Designing a minibinder against a polymerase nucleotidyl transferase domain-containing protein

The target is a polymerase nucleotidyl transferase domain-containing protein, or possibly one domain of it: MSKIATVEDGVRLCKQLYPLLKTVGLFPALSGGLLYKEGERKDIDIVIFRHRQDLEAFEMNDVIVQVCFKACGVEITNFYGFVTKAKWEGFDVDFFNPETKITNLEDVYE

The starting design is a minibinder of 87 residues: NKYYTQKIYKGILKLADEYAKRTGNKRAARILLKMILRMSDEDAARIFREALSADSPLEAFRKLFRLAKEFFKENFGEEAFEEVLRF

The predicted pose of the binder on its target:
């Protein structure tokens, strides 16, 4: 069902995302298997970084980020904390926010 | 056509960004995008196209905001609109 991605597909997506994300102080970086392993991959893995000059933290569910994704044909399908699942041109895409905070300690006490 | 939809959202982002930069009103720009995100692509496109009849980009944003607000209140109610304003 989902397309198999090449590094060129990941680069193309990053190049499409950058002009829009840049306006809100963000930029995409290709990562994961496409970057570190030879050959084709089932997923495109992208990390979204914040500029140091912009000290405002961001969330992947931020309204401006979501509209930027819509403007690039990226359909967010689910939020799983530090990974956001999406579809783009028939590819599976994982977006990672390295600043995602995992602070759910109450589940540990029980 | 998904390319048409993408162009609509690029246009909306451009109006919102220009309004925020020229007026300093980043909050209005965010509220507009919150409302737009709740709409179907078809409704967002229709409202955006109608707003483009305005004489300038700033007036186009103001018209888009008004049309989106009217649509949002009529389809989601006053309480939902008040919640959009708070965030």
């Amino acid at each position: 069902m989902s397309k198999i991605a090449t590094v060129e597909d990941g680069v193309r997506l990053c190049k499409q995302l950058y002009p829009l994300l840049k306006t809100v102080g963000l930029f995409p970086a290709l990562s994961g298997g496409l970057l570190y392993k030879e050959g084709e991959r089932k997923d495109i893995d992208i990390v979204i970084f914040r500029h140091r000059q912009d000290l405002e933290a961001f969330e992947m569910n931020d309204v401006i980020v979501q509209v930027c994704f819509k403007a690039c044909g990226v359909e967010i399908t689910n939020f799983y904390g530090f990974v956001t699942k999406a579809k783009w041109e028939g590819f599976d895409v994982d977006f990672f926010n390295p600043e995602t905070k995992i602070t759910n300690l109450e589940d540990v006490y029980e | 056509n998904k390319y048409y939809t993408q162009k609509i959202y690029k246009g909306i982002l451009k109006l919102a960004d220009e309004y925020a930069k020229r007026t300093g009103n980043k909050r209005a720009a965010r509220i507009l995008l919150k409302m737009i995100l709740r709409m179907s692509d078809e409704d967002a496109a229709r409202i955006f196209r109608e707003a483009l009849s305005a004489d300038s980009p700033l007036e186009a944003f103001r018209k888009l905001f008004r049309l989106a607000k009217e649509f949002f209140k009529e389809n989601f109610g006053e309480e939902a609109f008040e919640e959009v304003l708070r965030f």

The site centers on a mostly helical stretch of the target, where V63, I64, V67, C68, A71 and C72 form a nonpolar surface alongside the charged D62 and K70. The binder meets it with Q6, Y9, K10 and L13 from helix 1, R30, L33, K34 and L37 from helix 2, and D41 from helix 3. All structures and outcomes here are computed predictions, and none has been measured. Every mutation is in the binder, and each candidate is made from, and compared with, the best design so far.

The first candidate changes D to N at position 41, and the modelled interface improves. The aspartate forms a salt bridge with target K70, whereas the neutral asparagine only grazes that lysine. Elsewhere, binder K2 gains a salt bridge with target E89, binder Q6 trades target A71 and G73 for L20, binder L33 reaches target V63, and binder K10 leaves target A71. Such scattered changes suggest that the binder settles a little differently, which may more than repay the lost charge pair. N41 is carried forward.

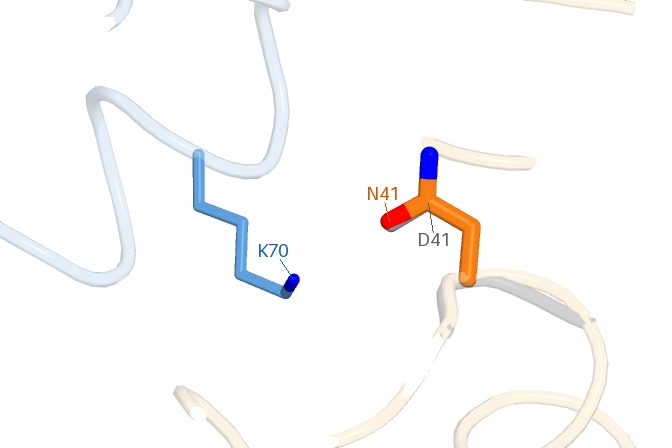
D to N at position 41 beside target K70, with the old binder laid onto the new pose, the old side chain gray, the new one orange and the target blue. Each close-up shows one of several predicted models, with close polar atoms joined by dashes; the text follows the consensus of the predictions, so the two can differ.

Next come K to P at position 2, Y to F at position 9, L to V at position 13 and K to I at position 34, and predicted affinity decreases sharply. The proline loses the salt bridge to target E89, and the shorter valine meets target I64 instead of V24 and V67. Binder R30 also loses its salt bridge with target D62. The phenylalanine keeps target K70 and A71 and adds V67, while the isoleucine stays on target V63. Positions 2 and 13 look the likelier causes, but neither is isolated, and the set is dropped.

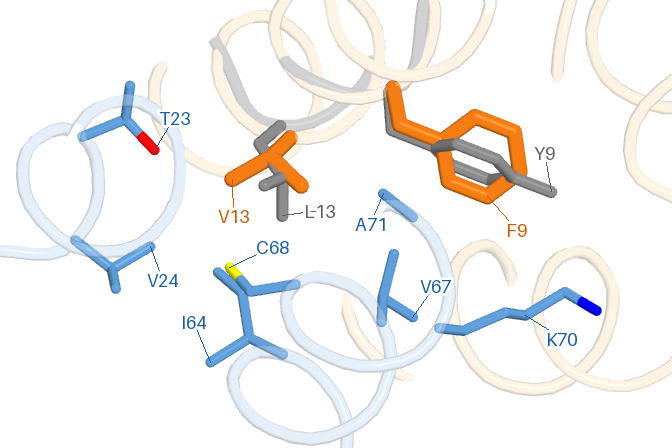
L to V at position 13 and Y to F at position 9, with target V24, I64, V67, K70 and A71.

A candidate with L to Y at positions 13, 33 and 37, plus R to I at position 30, is predicted to bind far worse. Binder Y13 gives up target V67, lies against T23, V24, I64 and C68, and hydrogen bonds to the backbone of I64 and C68. Binder Y33 also loses target V67, binder Y37 loses target V63 and the backbone hydrogen bond to K70, and the isoleucine cannot pair with target D62. Helix 1 gains contacts at target Q16 and P19, but binder Y9 leaves target K70. The bulky rings plausibly disturb a close fit that the leucines allow, so new hydrogen bonds need not signal progress. Nothing is kept.

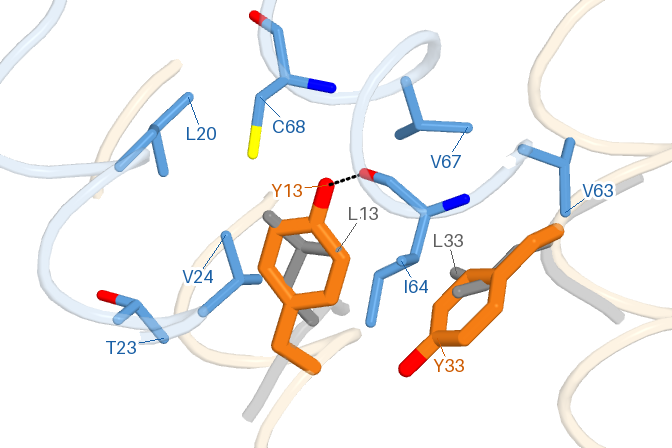
L to Y at positions 13 and 33, with target T23, V24, V63, I64, V67 and C68.

On its own, L to A at position 13 is predicted to be strongly deleterious. The leucine rests against target V24 and V67, spanning two helical segments, and with alanine the binder can no longer be placed reliably. A methyl group is probably too small to fill that nonpolar space, and the leucine stays.

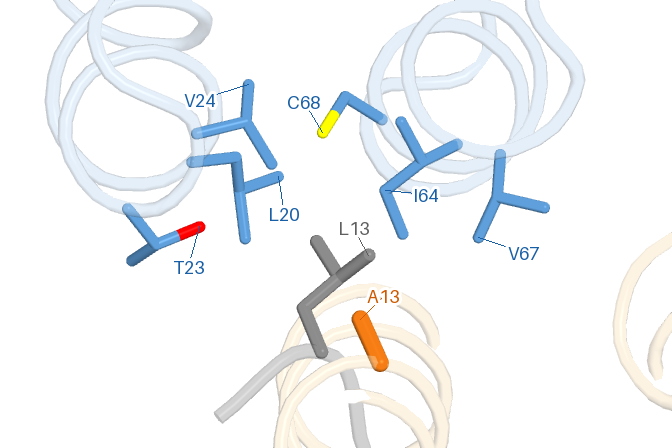
L to A at position 13, with target L20, T23, V24, I64, V67 and C68.

With R to M at position 30, predicted affinity is about unchanged. The arginine pairs with target D62 and leans on V63, while the methionine only brushes V63. This salt bridge therefore seems to contribute little, perhaps because water competes well for both charges. The best design so far keeps its arginine.

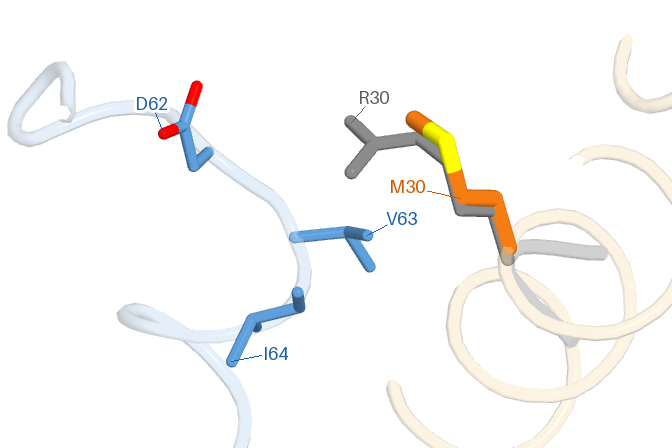
R to M at position 30, with target D62, V63 and I64.

Changing L to N at position 33 makes the modelled interface deteriorate badly. The leucine covers target V63, I64 and V67, but the asparagine retains only V67, and binder R30 loses its pairing with target D62. Since that pairing appears dispensable, the likelier cost is placing a polar amide against a hydrocarbon surface whose side chains offer it no hydrogen bonds. The mutation is discarded.

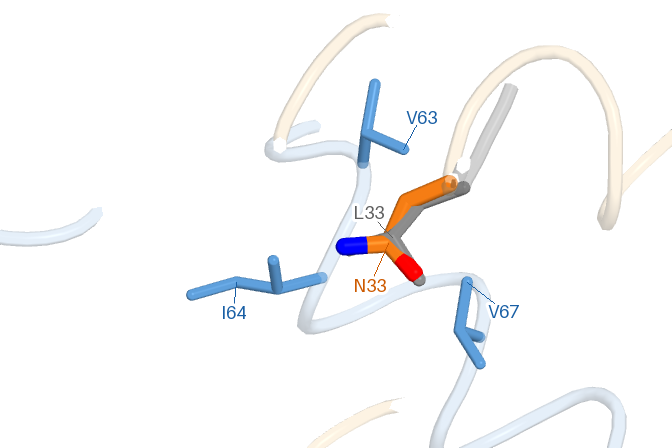
L to N at position 33, with target V63, I64 and V67.

The candidate carrying Y to E at position 9 is predicted to bind much worse. The tyrosine lies against target K70 and A71, whereas the glutamate variant has no dependable binding geometry. An acid near a lysine may look attractive, but the result suggests that this spot needs a broad ring against the alanine and the lysine's hydrocarbon stem. The tyrosine remains.

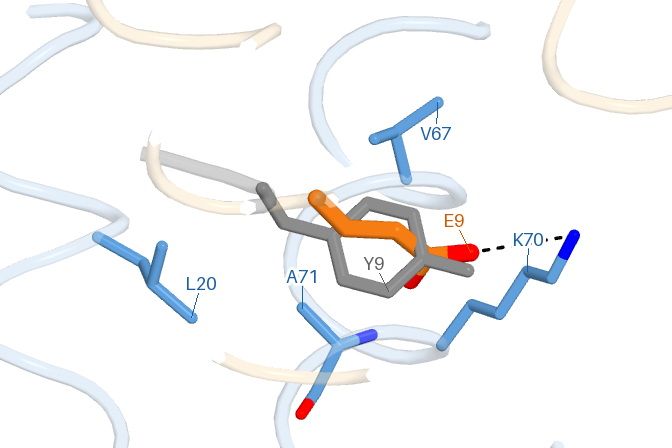
Y to E at position 9, with target L20, V67, K70 and A71.

Combining Y to N at position 9, L to Y at position 13, K to V at position 26 and R to K at position 30 lowers predicted affinity greatly. Beforehand, these positions respectively meet target K70 and A71, V24 and V67, E56 (faintly), and D62 and V63. Afterwards the placement is too uncertain to assign contacts. The mutations at 9 and 13 are reasonable suspects, as both positions are sensitive when changed alone. None of the four is retained.

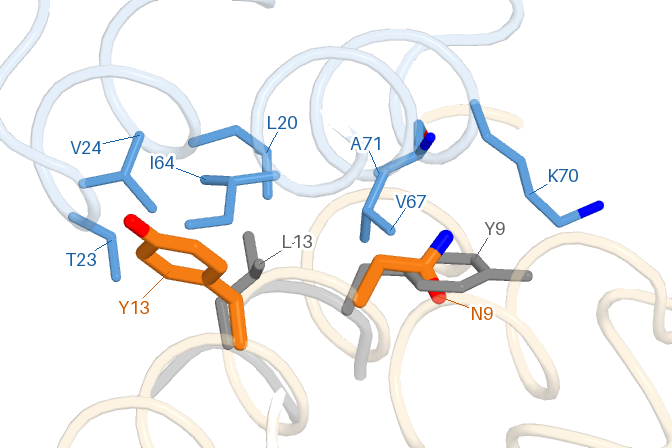
L to Y at position 13 and Y to N at position 9, laid onto the earlier design's pose, with target V24, I64, V67, K70 and A71.

Q to M at position 6 is predicted to be beneficial. The methionine keeps the glutamine's contacts with target L20 and C72 and adds target Q16. Binder K2 also gains hydrogen bonds to target Q16 and the backbone of C72, and settles against C72. A flexible nonpolar side chain plausibly fits the leucine and cysteine better than an amide does, helping to seat the start of helix 1. This becomes the best design so far.

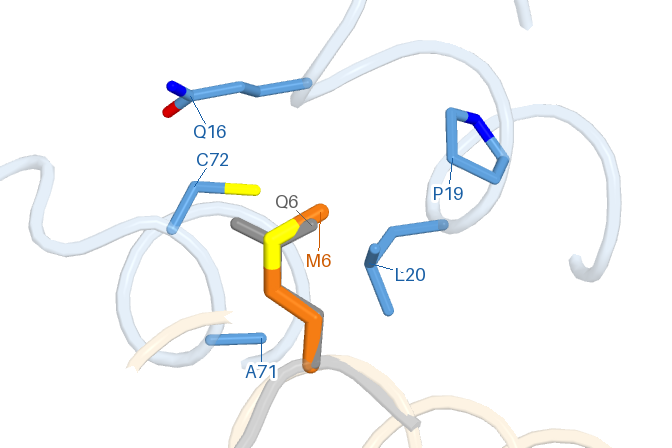
Q to M at position 6, with target Q16, P19, L20, A71 and C72.

Next come T to I at position 5, M to R at position 6, D to T at position 17 and A to R at position 29, and predicted affinity increases. Binder R6 contacts target Q16, L20 and C72 just as the methionine does, suggesting that a long, flexible stem matters more here than an uncharged tip. The other new residues make only glancing contact: I5 with target A71, as before, T17 newly with target T23 and V24, and R29 newly with target I64. Binder K10 gains target T23 and the backbone of binder I36 hydrogen bonds to target K70, while binder K2 lets go of target Q16 and C72. No single mutation can take the credit, and all four are carried forward.

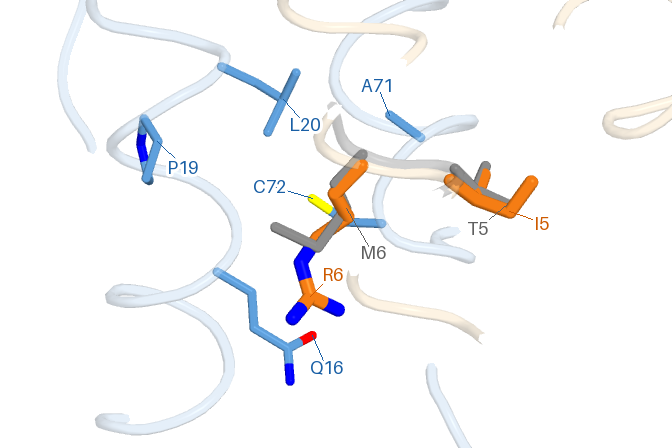
M to R at position 6 and T to I at position 5, with target Q16, P19, L20, A71 and C72.

With Y to H at position 9, L to I at position 33, R to K at position 38 and N to L at position 41, the modelled interface deteriorates severely. In the best design so far, binder Y9 covers target V67, K70 and A71, binder L33 covers target V63, I64 and V67, and the other two only skim target K70. The variant cannot be positioned with confidence. A smaller, more polar ring at 9 or branching nearer the backbone at 33 could spoil the fit, though the effects cannot be separated. The set is dropped.

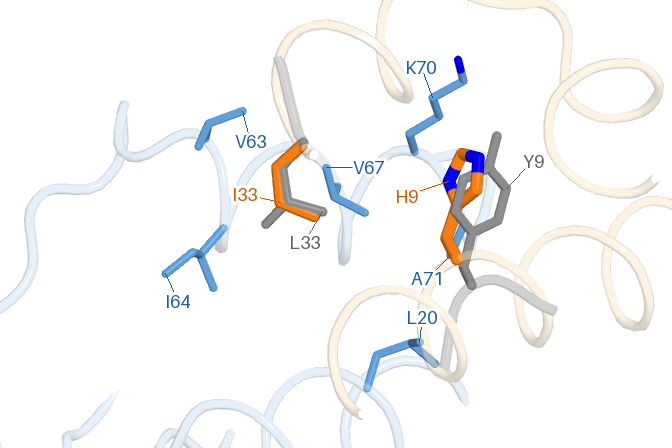
Y to H at position 9 and L to I at position 33, laid onto the earlier design's pose, with target V63, I64, V67, K70 and A71.

R to L at position 30 is predicted to be neutral. By this stage the arginine's only steady partner is target V63, which the leucine also contacts. Binder R29 settles onto target I64 while binder L33 loses target V63, changes that may offset each other. The mutation is not adopted.

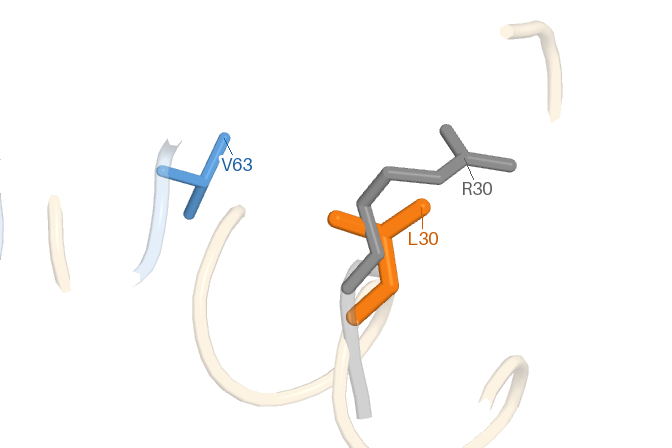
R to L at position 30, with target V63.

A candidate with L to E at position 13, R to N at position 30, L to G at position 33 and M to Y at position 39 is predicted to bind far worse. Before the change, binder L13 sits against target L20 and V67, binder R30 and L33 cover the patch around target V63, and the backbone of binder M39, in a loop, hydrogen bonds to target K70. No trustworthy arrangement emerges afterwards. Replacing one central leucine with a charge and stripping the other of its side chain is the probable cause, and none of these mutations is kept.

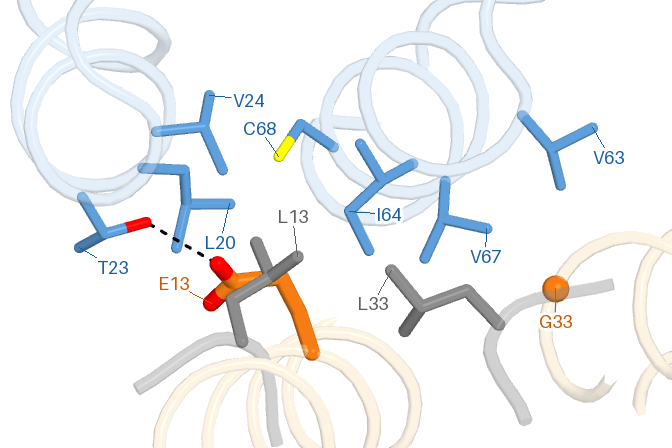
L to E at position 13 and L to G at position 33, with target L20, V24, V63, I64 and V67.

After R to M at position 29, predicted affinity stays about level. The methionine rests on target I64, which the arginine hardly reaches, but binder K10 loses target T23. The extra nonpolar contact apparently brings no net gain, so the binder keeps R29.

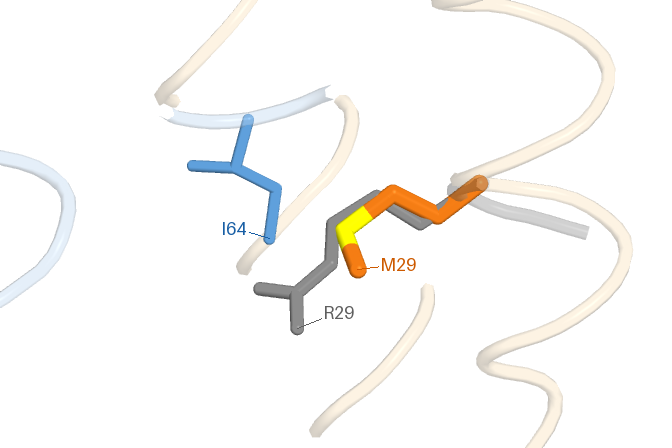
R to M at position 29, with target I64.

Together, R to Q at position 6, R to A at position 38, S to A at position 53 and R to N at position 86 are predicted to be deleterious. Binder R6 lies firmly against target Q16, L20 and C72, whereas the glutamine only brushes target L20, A71 and C72. Position 38 remains marginal to target K70, positions 53 and 86 have no steady target contact either way, and binder R29 gains target I64. Position 6 is the likeliest cause, in line with methionine's earlier advantage over glutamine, though the others could affect the binder's own fold. The candidate is set aside.

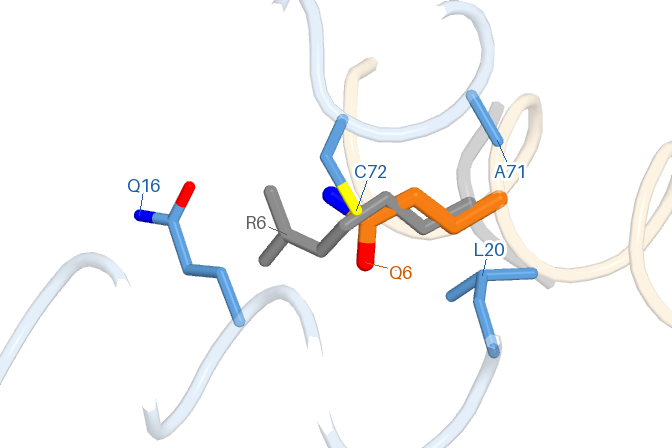
R to Q at position 6, with target Q16, L20, A71 and C72.

Changing R to F at position 30 leaves the modelled interface about as good as before. The ring contacts target V63, as the arginine does, which suggests room for quite different shapes at this position. The arginine is retained.

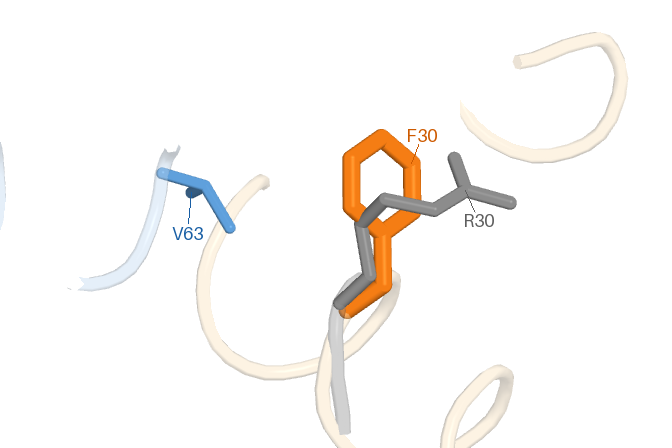
R to F at position 30, with target V63.

The overall best design carries T to I at position 5, Q to R at position 6, D to T at position 17, A to R at position 29 and D to N at position 41. It is predicted to bind far better than the start, and its interface is modelled with confidence.

Its sequence is: NKYYIRKIYKGILKLATEYAKRTGNKRARRILLKMILRMSNEDAARIFREALSADSPLEAFRKLFRLAKEFFKENFGEEAFEEVLRF

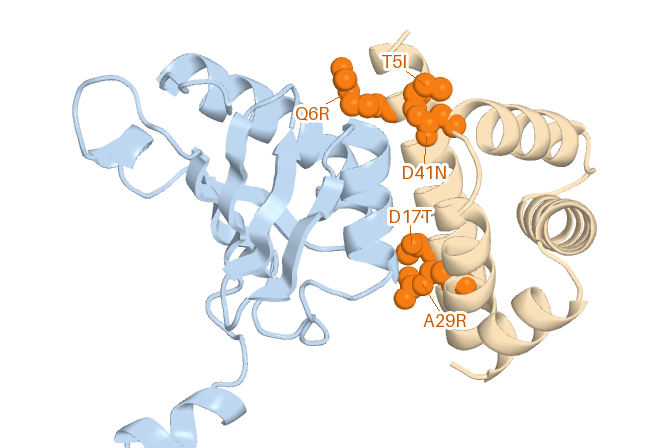
The whole final complex, with the target pale blue, the binder pale orange and the side chains that differ from the start as orange spheres.

For this target, the predictions favor a nonpolar core around target V67, built from binder Y9, L13, L33 and L37. They favor a large aromatic ring at 9 and leucine at 13 and 33, each supported by a single mutation. Leucine at 37 also looks well suited, although it is only changed in combination. Position 6 does best with a long, flexible side chain, such as methionine or arginine, that reaches target Q16, L20 and C72.

Around that core, the favored model has salt bridges from binder K2 to target E89 and from binder K26 to target E56. Target K70 is held by the backbone of binder I36, L37 and M39, with asparagine preferred over aspartate at binder position 41. Position 30 accepts arginine, methionine, leucine or phenylalanine about equally, and position 29 accepts arginine or methionine. The predictions argue against shrinking the core side chains, making them polar or charged, or replacing the core leucines together with bulky tyrosines.